Student: Which surface of the target does this minibinder cover?

Tutor: The target is a bacterial lysophospholipid acyltransferase family protein. The binder covers its N-terminal helices and a nearby stretch of strands and loops, a hydrophobic surface bordered by positive charges. All structures and outcomes here are computed predictions, not measurements.

Student: The target sequence is: MALKKVKKKLVSWLGPALAYWAIKFLGRTIRFEEINPEIPRAFWEKGLSFIGAFWHGRLLMMPLVYRGKRLSFLVSPHRDGQVVGKSLARFGFHAILGSTYRRGFSGFKEMVKAHQNGSDIGIAPDGPRGPRYRVQAGVIELAKLTGRPIIPVSFGASRKKTFKTWDHFLLPYPFSKGVFIWGEPIAVDRNGDRAHLEERRILLEKRLNELTERADHYFDSPHPKGRGEGEGTFGFDDPSAL

The starting binder, our first reference, is: SERHELLKLMFTAYIALALYLAEKAREENGEDGEEVAEEDLRDIMEMIEVAPEGSPDYREIWEELLAQ

Backbone model:
Amino acid sequence: MALKKVKKKLVSWLGPALAYWAIKFLGRTIRFEEINPEIPRAFWEKGLSFIGAFWHGRLLMMPLVYRGKRLSFLVSPHRDGQVVGKSLARFGFHAILGSTYRRGFSGFKEMVKAHQNGSDIGIAPDGPRGPRYRVQAGVIELAKLTGRPIIPVSFGASRKKTFKTWDHFLLPYPFSKGVFIWGEPIAVDRNGDRAHLEERRILLEKRLNELTERADHYFDSPHPKGRGEGEGTFGFDDPSAL
Amino acid sequence: SERHELLKLMFTAYIALALYLAEKAREENGEDGEEVAEEDLRDIMEMIEVAPEGSPDYREIWEELLAQ
Repeated sequence: MALKKVKKKLVSWLGPALAYWAIKFLGRTIRFEEINPEIPRAFWEKGLSFIGAFWHGRLLMMPLVYRGKRLSFLVSPHRDGQVVGKSLARFGFHAILGSTYRRGFSGFKEMVKAHQNGSDIGIAPDGPRGPRYRVQAGVIELAKLTGRPIIPVSFGASRKKTFKTWDHFLLPYPFSKGVFIWGEPIAVDRNGDRAHLEERRILLEKRLNELTERADHYFDSPHPKGRGEGEGTFGFDDPSAL
Repeated sequence: SERHELLKLMFTAYIALALYLAEKAREENGEDGEEVAEEDLRDIMEMIEVAPEGSPDYREIWEELLAQ
């Protein structure tokens, strides 16, 4: 009863800016570590684009780890996707509305065009409807079509709430620790047959699950002393960034 | 101060996001949805209560949201 009343008021008040400001709050209050940041950096430094892949339930903090020049995200064309798109625009990212229904390529055409204009692509390969932690074929088809590798990335936090949604959405707590973990690039042969594509799909799924397991257990043990001295550590607490 | 007001806005947005996610979980869990929502509300309250010293007055903001 009180939850319903508060929900209605907040939806009418904050609207599309909700996620943006929530992410800013988390960026100001969480101390982040980044594992293997040299992987995406090598691409950015060479002016080469890539396809960033992450589970739908780990998408919230991804705006904070991106340091390239241009990022485009595939989002659902439905109302929830449009709200996400408006939130991403506030970070300077571009939303590509796409659907896996009928034709299946309207969003892919836009993503190929964005790639041709030098944009990195962000995609949640288990979204928008799951099943959770299952890579759908679309991301592999995109990698085949563009010739660009998929770079998996995941996120974990020392204190968090995991909601009982289809994607087990992870909301990190403020004043916690967070970790982003990048995985090795996965290439898809432009001439690959169906068996190759399926093998790549399974590989990406395995790598995302491995990264996510590592991220979920990252803060269960003390870190090596040298690692804790700030290497790969960052926070979103530069006043000029607000 | 302007920094205090900005932090208050940000915290309010975070709580609103948490409540939005709790509502999504409620909707997705059918007959168990109200029990899920009650658990989620409890978890949010606990998070507010254990916030580090020097944090904004999250309890005050939370109570204002509930009162409306």

What does Leu6→Glu/Met10→Glu/Asp40→Ser do?

Tutor: Replacements are always in the binder, and the partners I name are the target's. Leu6 and Met10 touch Trp21, Met10 also meets Lys24, Phe25 and Leu242, and Asp40 pairs with Lys161. Computed binding holds about level, so the reference stays. Both glutamates form salt bridges with Arg28, perhaps offsetting their lost Trp21 contacts and the broken Lys161 bridge.

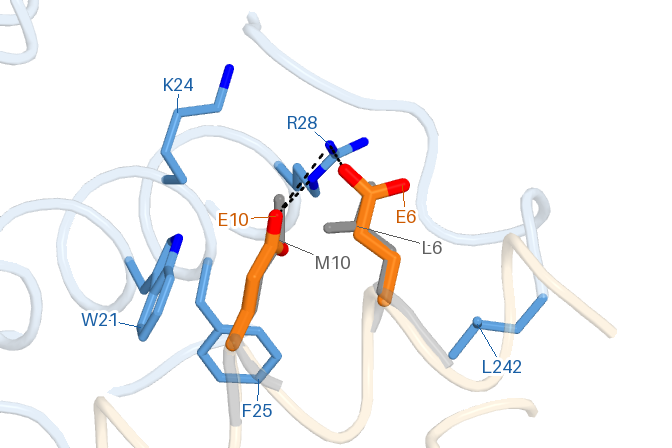
Met10→Glu/Leu6→Glu, with old side chains gray, new ones orange, and target Trp21, Lys24, Phe25 and Arg28 blue. Only one of the repeated predictions is pictured each time, with dashes for its possible hydrogen bonds; the discussion ignores those that don't recur across predictions.

Student: And Leu9→Phe/Met10→Arg/Gln68→Asp?

Tutor: Leu9 and Met10 share Trp21, while Gln68 grazes Lys5 and Lys9. This mutant is expected to hurt badly. The binder shifts, and none of the new residues holds a contact. Arg10 may be repelled by target Lys24 and Arg28.

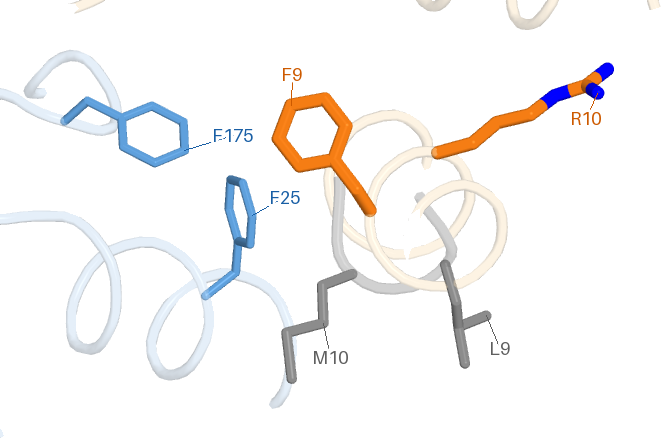
Met10→Arg/Leu9→Phe with target Phe25 and Phe175, the old binder overlaid on the new pose.

Student: What about Ala25→Gln/Pro52→Tyr/Tyr58→Ile?

Tutor: Ala25 brushes Lys164 and Thr165, Pro52 touches Phe175, and Tyr58 meets Phe25 and Phe175. Computed binding goes up, making this the reference. Gln25 hydrogen-bonds to the Lys164 backbone, Ile58 keeps both phenylalanines, and Tyr52 has no lasting partner. The binder's second helix also reaches Leu3, which may contribute.

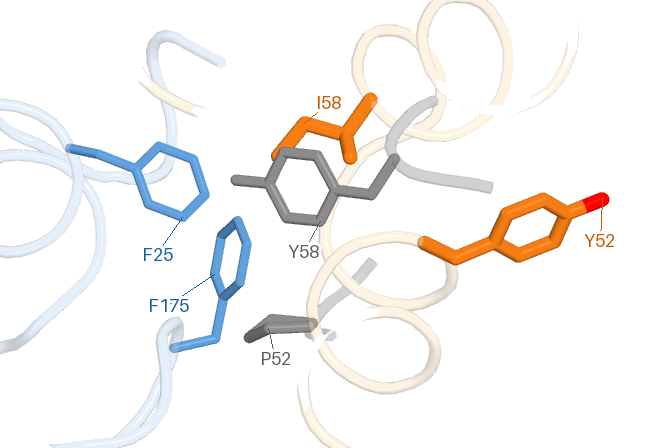
Tyr58→Ile/Pro52→Tyr with target Phe25 and Phe175, the old binder overlaid on the new pose.

Student: How does Leu17→Phe/Glu39→Trp/Asp43→Glu fare?

Tutor: Leu17, in the first helix, sits among Leu18, Ala22 and Leu60; Glu39 skims Lys164, and Asp43 pairs with Lys161. Computed binding goes down sharply. Phe17 reaches more residues but may crowd them, and both salt bridges to Lys161 disappear.

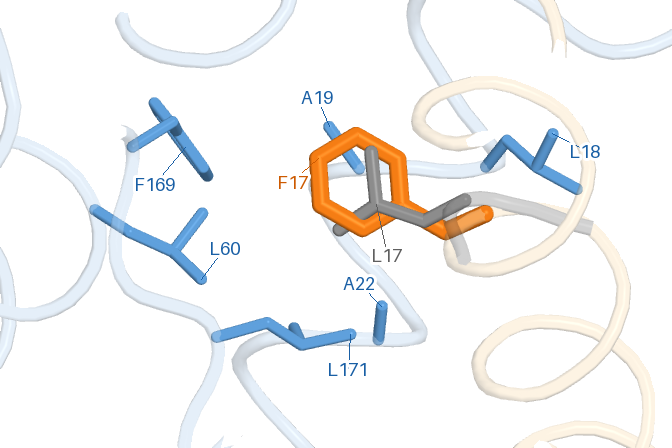
Leu17→Phe with target Leu18, Ala22, Leu60, Phe169 and Leu171.

Student: And Leu17→Arg/Glu23→Lys/Asp43→Ser?

Tutor: Leu17 occupies that hydrophobic patch, while Glu23 and Asp43 pair with Lys7 and Lys161. This is expected to hurt greatly. No reliable binding arrangement emerges, plausibly because a charge enters the patch while two favorable charge pairs are removed.

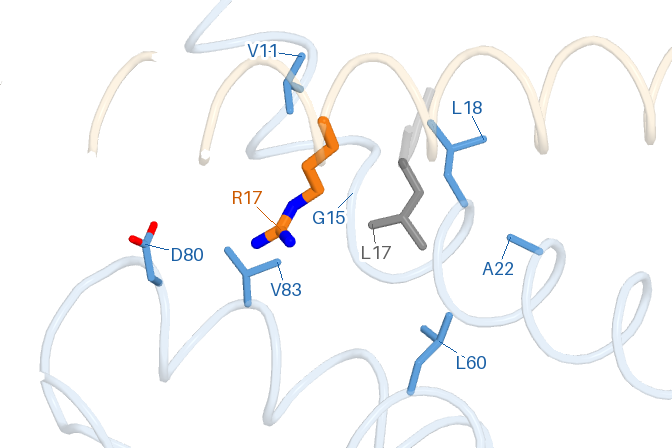
Leu17→Arg with target Leu18, Ala22, Leu60 and Asp80.

Student: What happens with Arg3→Phe/Leu9→Gln/Asp57→Met?

Tutor: Arg3 lies near Arg28 and bonds to the Ala241 backbone, Leu9 touches Leu14 and Trp21, and Asp57 grazes Leu242. Computed binding is essentially unchanged, and the reference stays. Gln9 keeps Trp21, while Phe3 and Met57 engage little or nothing, suggesting peripheral positions.

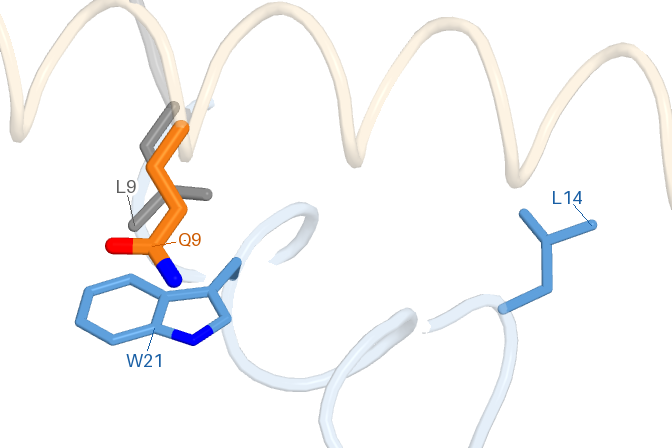
Leu9→Gln with target Leu14 and Trp21.

Student: And Met10→Glu/Gln25→Ala/Ile58→Tyr?

Tutor: Met10 lies against Trp21, Lys24, Phe25 and Arg28, Gln25 bonds to Lys164, and Ile58 touches Phe25 and Phe175. The combination is expected to help and becomes the reference. Glu10 keeps the first three contacts and forms a salt bridge with Arg28, Ala25 rests on Lys164, and Tyr58 adds Thr29. Glutamate probably suits this positive edge, though its effect is not separated from the two reversions.

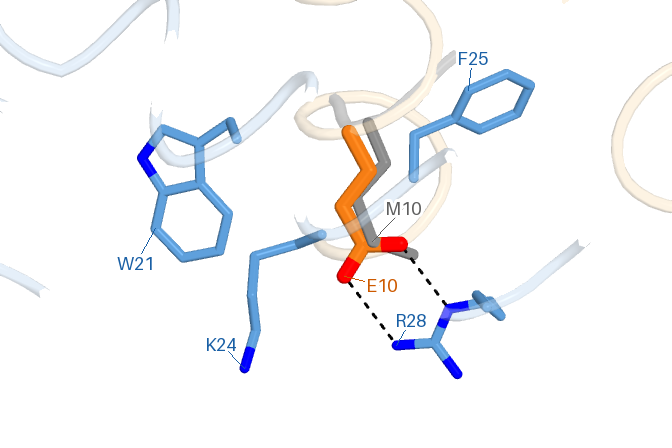
Met10→Glu with target Trp21, Lys24, Phe25 and Arg28.

Student: What of Leu7→Glu/Ala13→Trp/Leu17→Phe?

Tutor: Leu7 touches Arg28, Ala13 faces Trp21 and Ala22, and Leu17 meets Ala22 and Leu60. Computed binding goes down. Glu7 pairs with Arg28 and both rings find extra partners, but contacts elsewhere with Thr29, Phe163 and Lys164 are lost. The added bulk may disturb the fit.

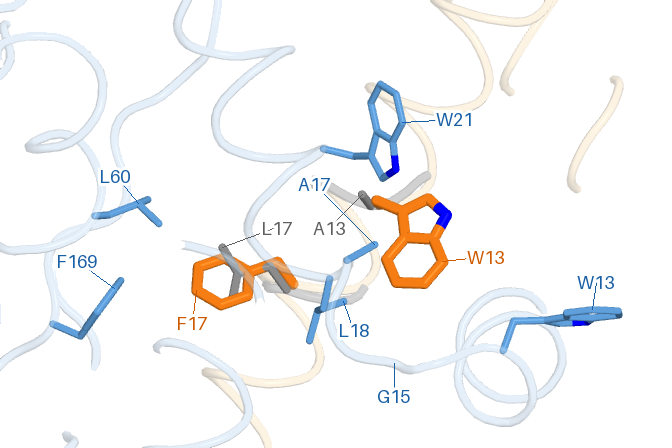
Leu17→Phe/Ala13→Trp with target Leu18, Trp21, Leu60 and Phe169.

Student: And Ala13→Arg/Leu41→Asp/Leu66→Trp?

Tutor: Ala13 sits against Trp21 and Ala22, Leu41 against Leu3, and Leu66 against Ala2, with a backbone bond to Lys5. This is expected to hurt severely. The binder cannot be placed with confidence, possibly because two hydrophobic contacts now have to accommodate charges.

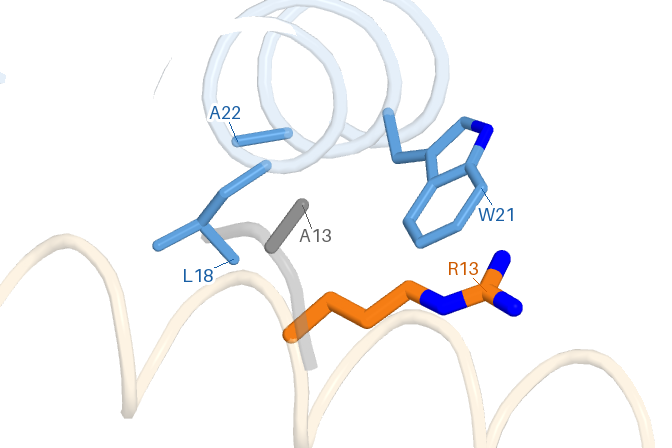
Ala13→Arg with target Leu18, Trp21 and Ala22.

Student: How about Thr12→Ile/Val36→Thr/Ala51→Ile?

Tutor: Thr12 touches Leu10, Val36 touches Lys164, and Ala51 just reaches Phe25, Pro174 and Phe175. Here computed binding goes down. Ile12 loses its partner, Thr36 keeps its own, and Ile51 settles against Phe25 and Pro174. It may displace the first helix, which loses contacts with Trp21, Ala22 and Phe25.

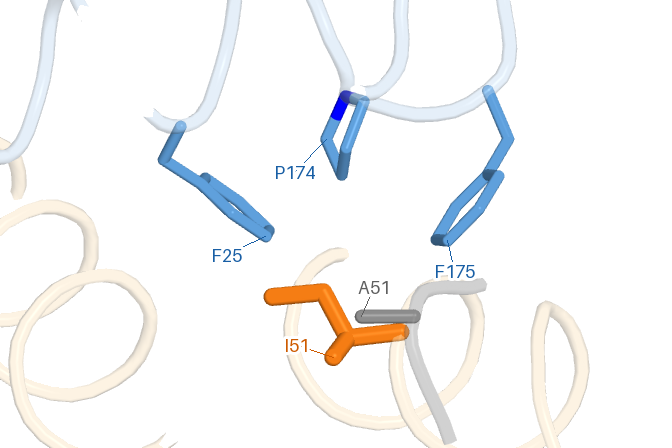
Ala51→Ile with target Phe25, Pro174 and Phe175.

Student: And Leu6→Gln/Asp40→Pro/Leu41→Ile?

Tutor: Leu6 meets Trp21, Asp40 pairs with Lys161 and touches Phe163, and Leu41 meets Leu3. Computed binding goes down steeply. All three positions keep their neighbors, but position 40 loses its salt bridge, although binder Glu39 now pairs with Lys161. Proline, lacking a backbone NH, probably distorts the second helix.

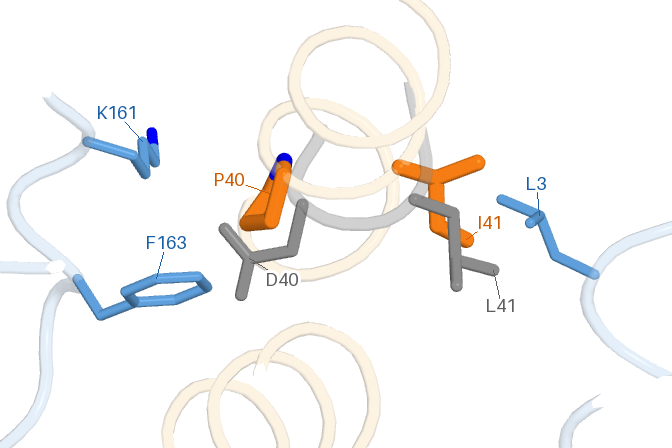
Asp40→Pro/Leu41→Ile with target Leu3, Lys161 and Phe163.

Student: What does Leu6→Gln/Tyr14→Thr/Val50→Phe do?

Tutor: Leu6 touches Trp21, and Val50 covers Tyr173 through Phe175. Tyr14 spans Ala22, Phe25, Leu26, Leu171 and Pro174, hydrogen-bonding to the Pro172 backbone. This is expected to hurt a great deal. Gln6 keeps Trp21 and Phe50 gains partners, but Thr14 retains only Ala22 and Phe25. It seems too short to link the target's helix and loop.

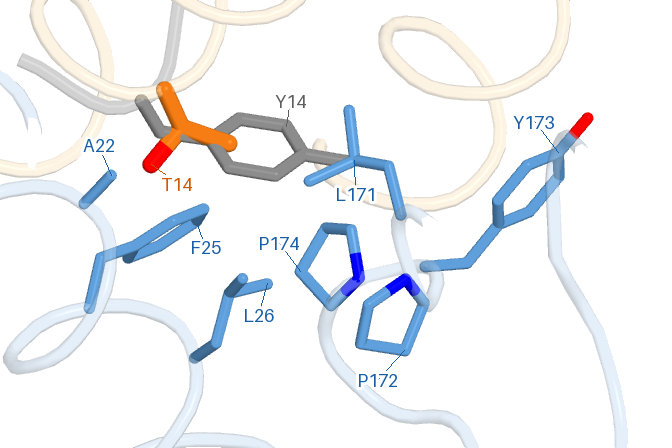
Tyr14→Thr with target Ala22, Phe25, Leu26, Leu171, Pro172 and Pro174.

Student: And Leu6→Asp/Ala16→Glu/Glu39→Gln?

Tutor: Leu6 rests on Trp21, Ala16 on Leu10 and Leu18, and Glu39 pairs with Lys164. Computed binding hardly moves, leaving the reference in place. Glu16 keeps both leucines, perhaps through its methylene groups. Asp6 and Gln39 lose their partners, suggesting those contacts are dispensable or offset by gains elsewhere.

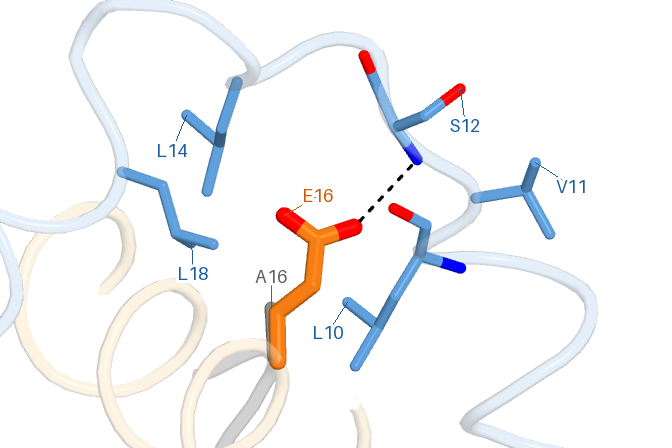
Ala16→Glu with target Leu10, Val11, Leu14 and Leu18.

Student: What about Leu21→Phe/Leu41→Phe/Tyr58→Ser?

Tutor: Leu21 nestles among Phe163, Phe169 and Leu171, Leu41 meets Leu3, and Tyr58 covers Phe25, Thr29 and Phe175. Computed binding goes far down. Phe41 keeps Leu3, but Phe21 loses Leu171 and Ser58 holds nothing. Lost hydrophobic packing is a likely cause.

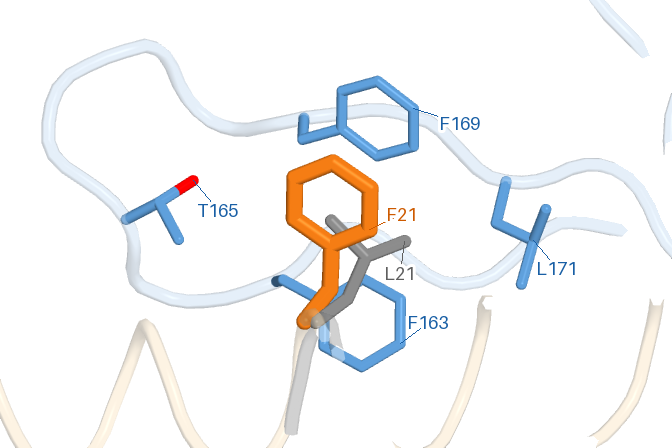
Leu21→Phe with target Phe163, Phe169 and Leu171.

Student: And Glu28→Arg/Ile48→Leu/Gln68→Asn?

Tutor: Glu28 touches Thr165 and bonds to the Trp166 backbone, Ile48 grazes Leu3, and Gln68 lies against Lys9 with a backbone bond. These replacements are expected to hurt. Leu48 changes little, and Asn68 keeps only the bond. Arg28 on the binder loses the hydrogen bond and approaches target Arg132, which may repel it.

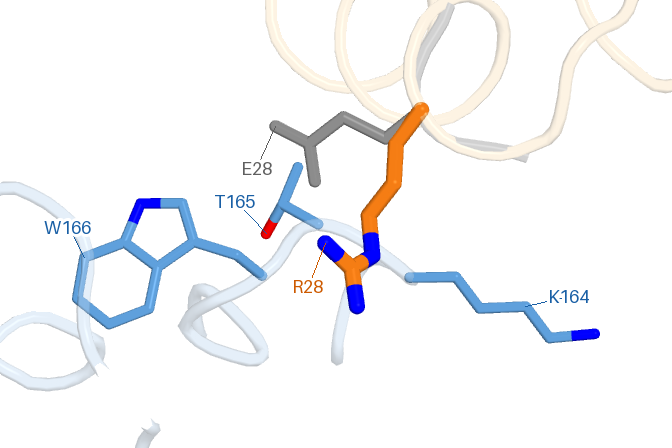
Glu28→Arg with target Lys164, Thr165 and Trp166.

Student: How does Leu9→Gln/Ala16→Val/Ile44→Met fare?

Tutor: Leu9 touches Trp21, Ala16 meets Leu10 and Leu18, and Ile44 meets Leu3. Computed binding goes down. Gln9 keeps Trp21, Val16 adds Val11, and Met44 loses Leu3. That loss, or valine's branching within a helix, may matter; size alone seems unlikely, since glutamate is tolerated at position 16.

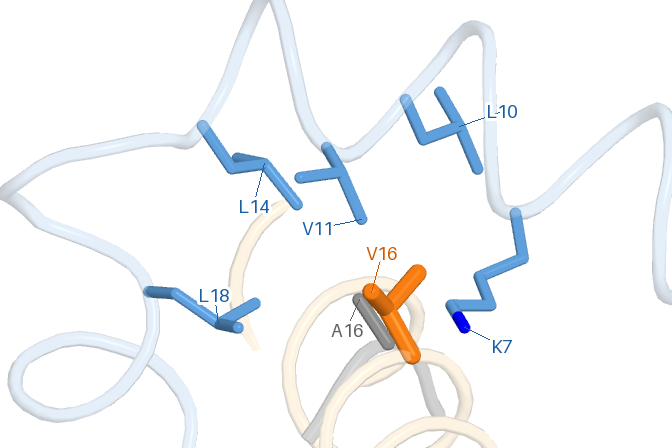
Ala16→Val with target Leu10, Val11, Leu14 and Leu18.

Student: Which design comes out best?

Tutor: The reference produced by Met10→Glu/Gln25→Ala/Ile58→Tyr, with predicted binding far above the start and a confidently modelled interface. Its net replacements are Met10→Glu/Pro52→Tyr, though the contacts do not explain what Tyr52 contributes.

Its sequence is: SERHELLKLEFTAYIALALYLAEKAREENGEDGEEVAEEDLRDIMEMIEVAYEGSPDYREIWEELLAQ

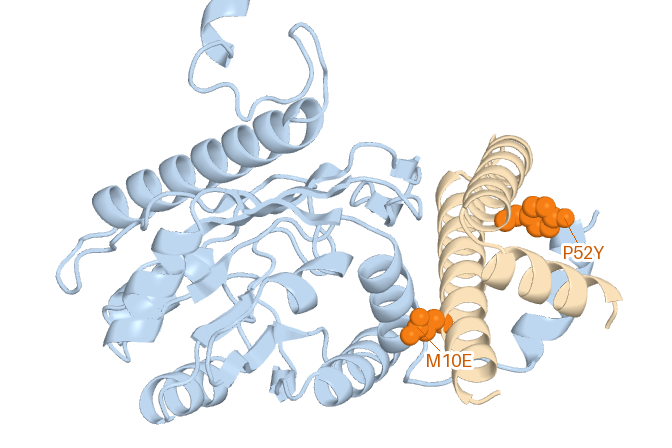
The final complex, target pale blue and binder pale orange, with side chains that differ from the start as orange spheres.

Student: So what does this target want from a binder?

Tutor: Because replacements come in groups, individual roles are inferences. On the binder's first helix, the predictions favor Tyr14 linking the target's helix and loop, a small Ala13, and leucines at 17 and 21. They also favor hydrophobic residues at 41 and 44 against target Leu3, and a sizeable one, tyrosine or isoleucine, at 58 against target Phe25 and Phe175.

Around that core they favor acids on the binder: Glu10 facing Arg28, Asp40 and Asp43 facing Lys161, and Glu28 at the Trp166 backbone. Binder positions 3, 6 and 57 appear more forgiving. The predictions disfavor charges or extra bulk at 13 and 17, arginine beside the target's positive charges, proline within the second helix, and short polar replacements for Tyr14 or Tyr58.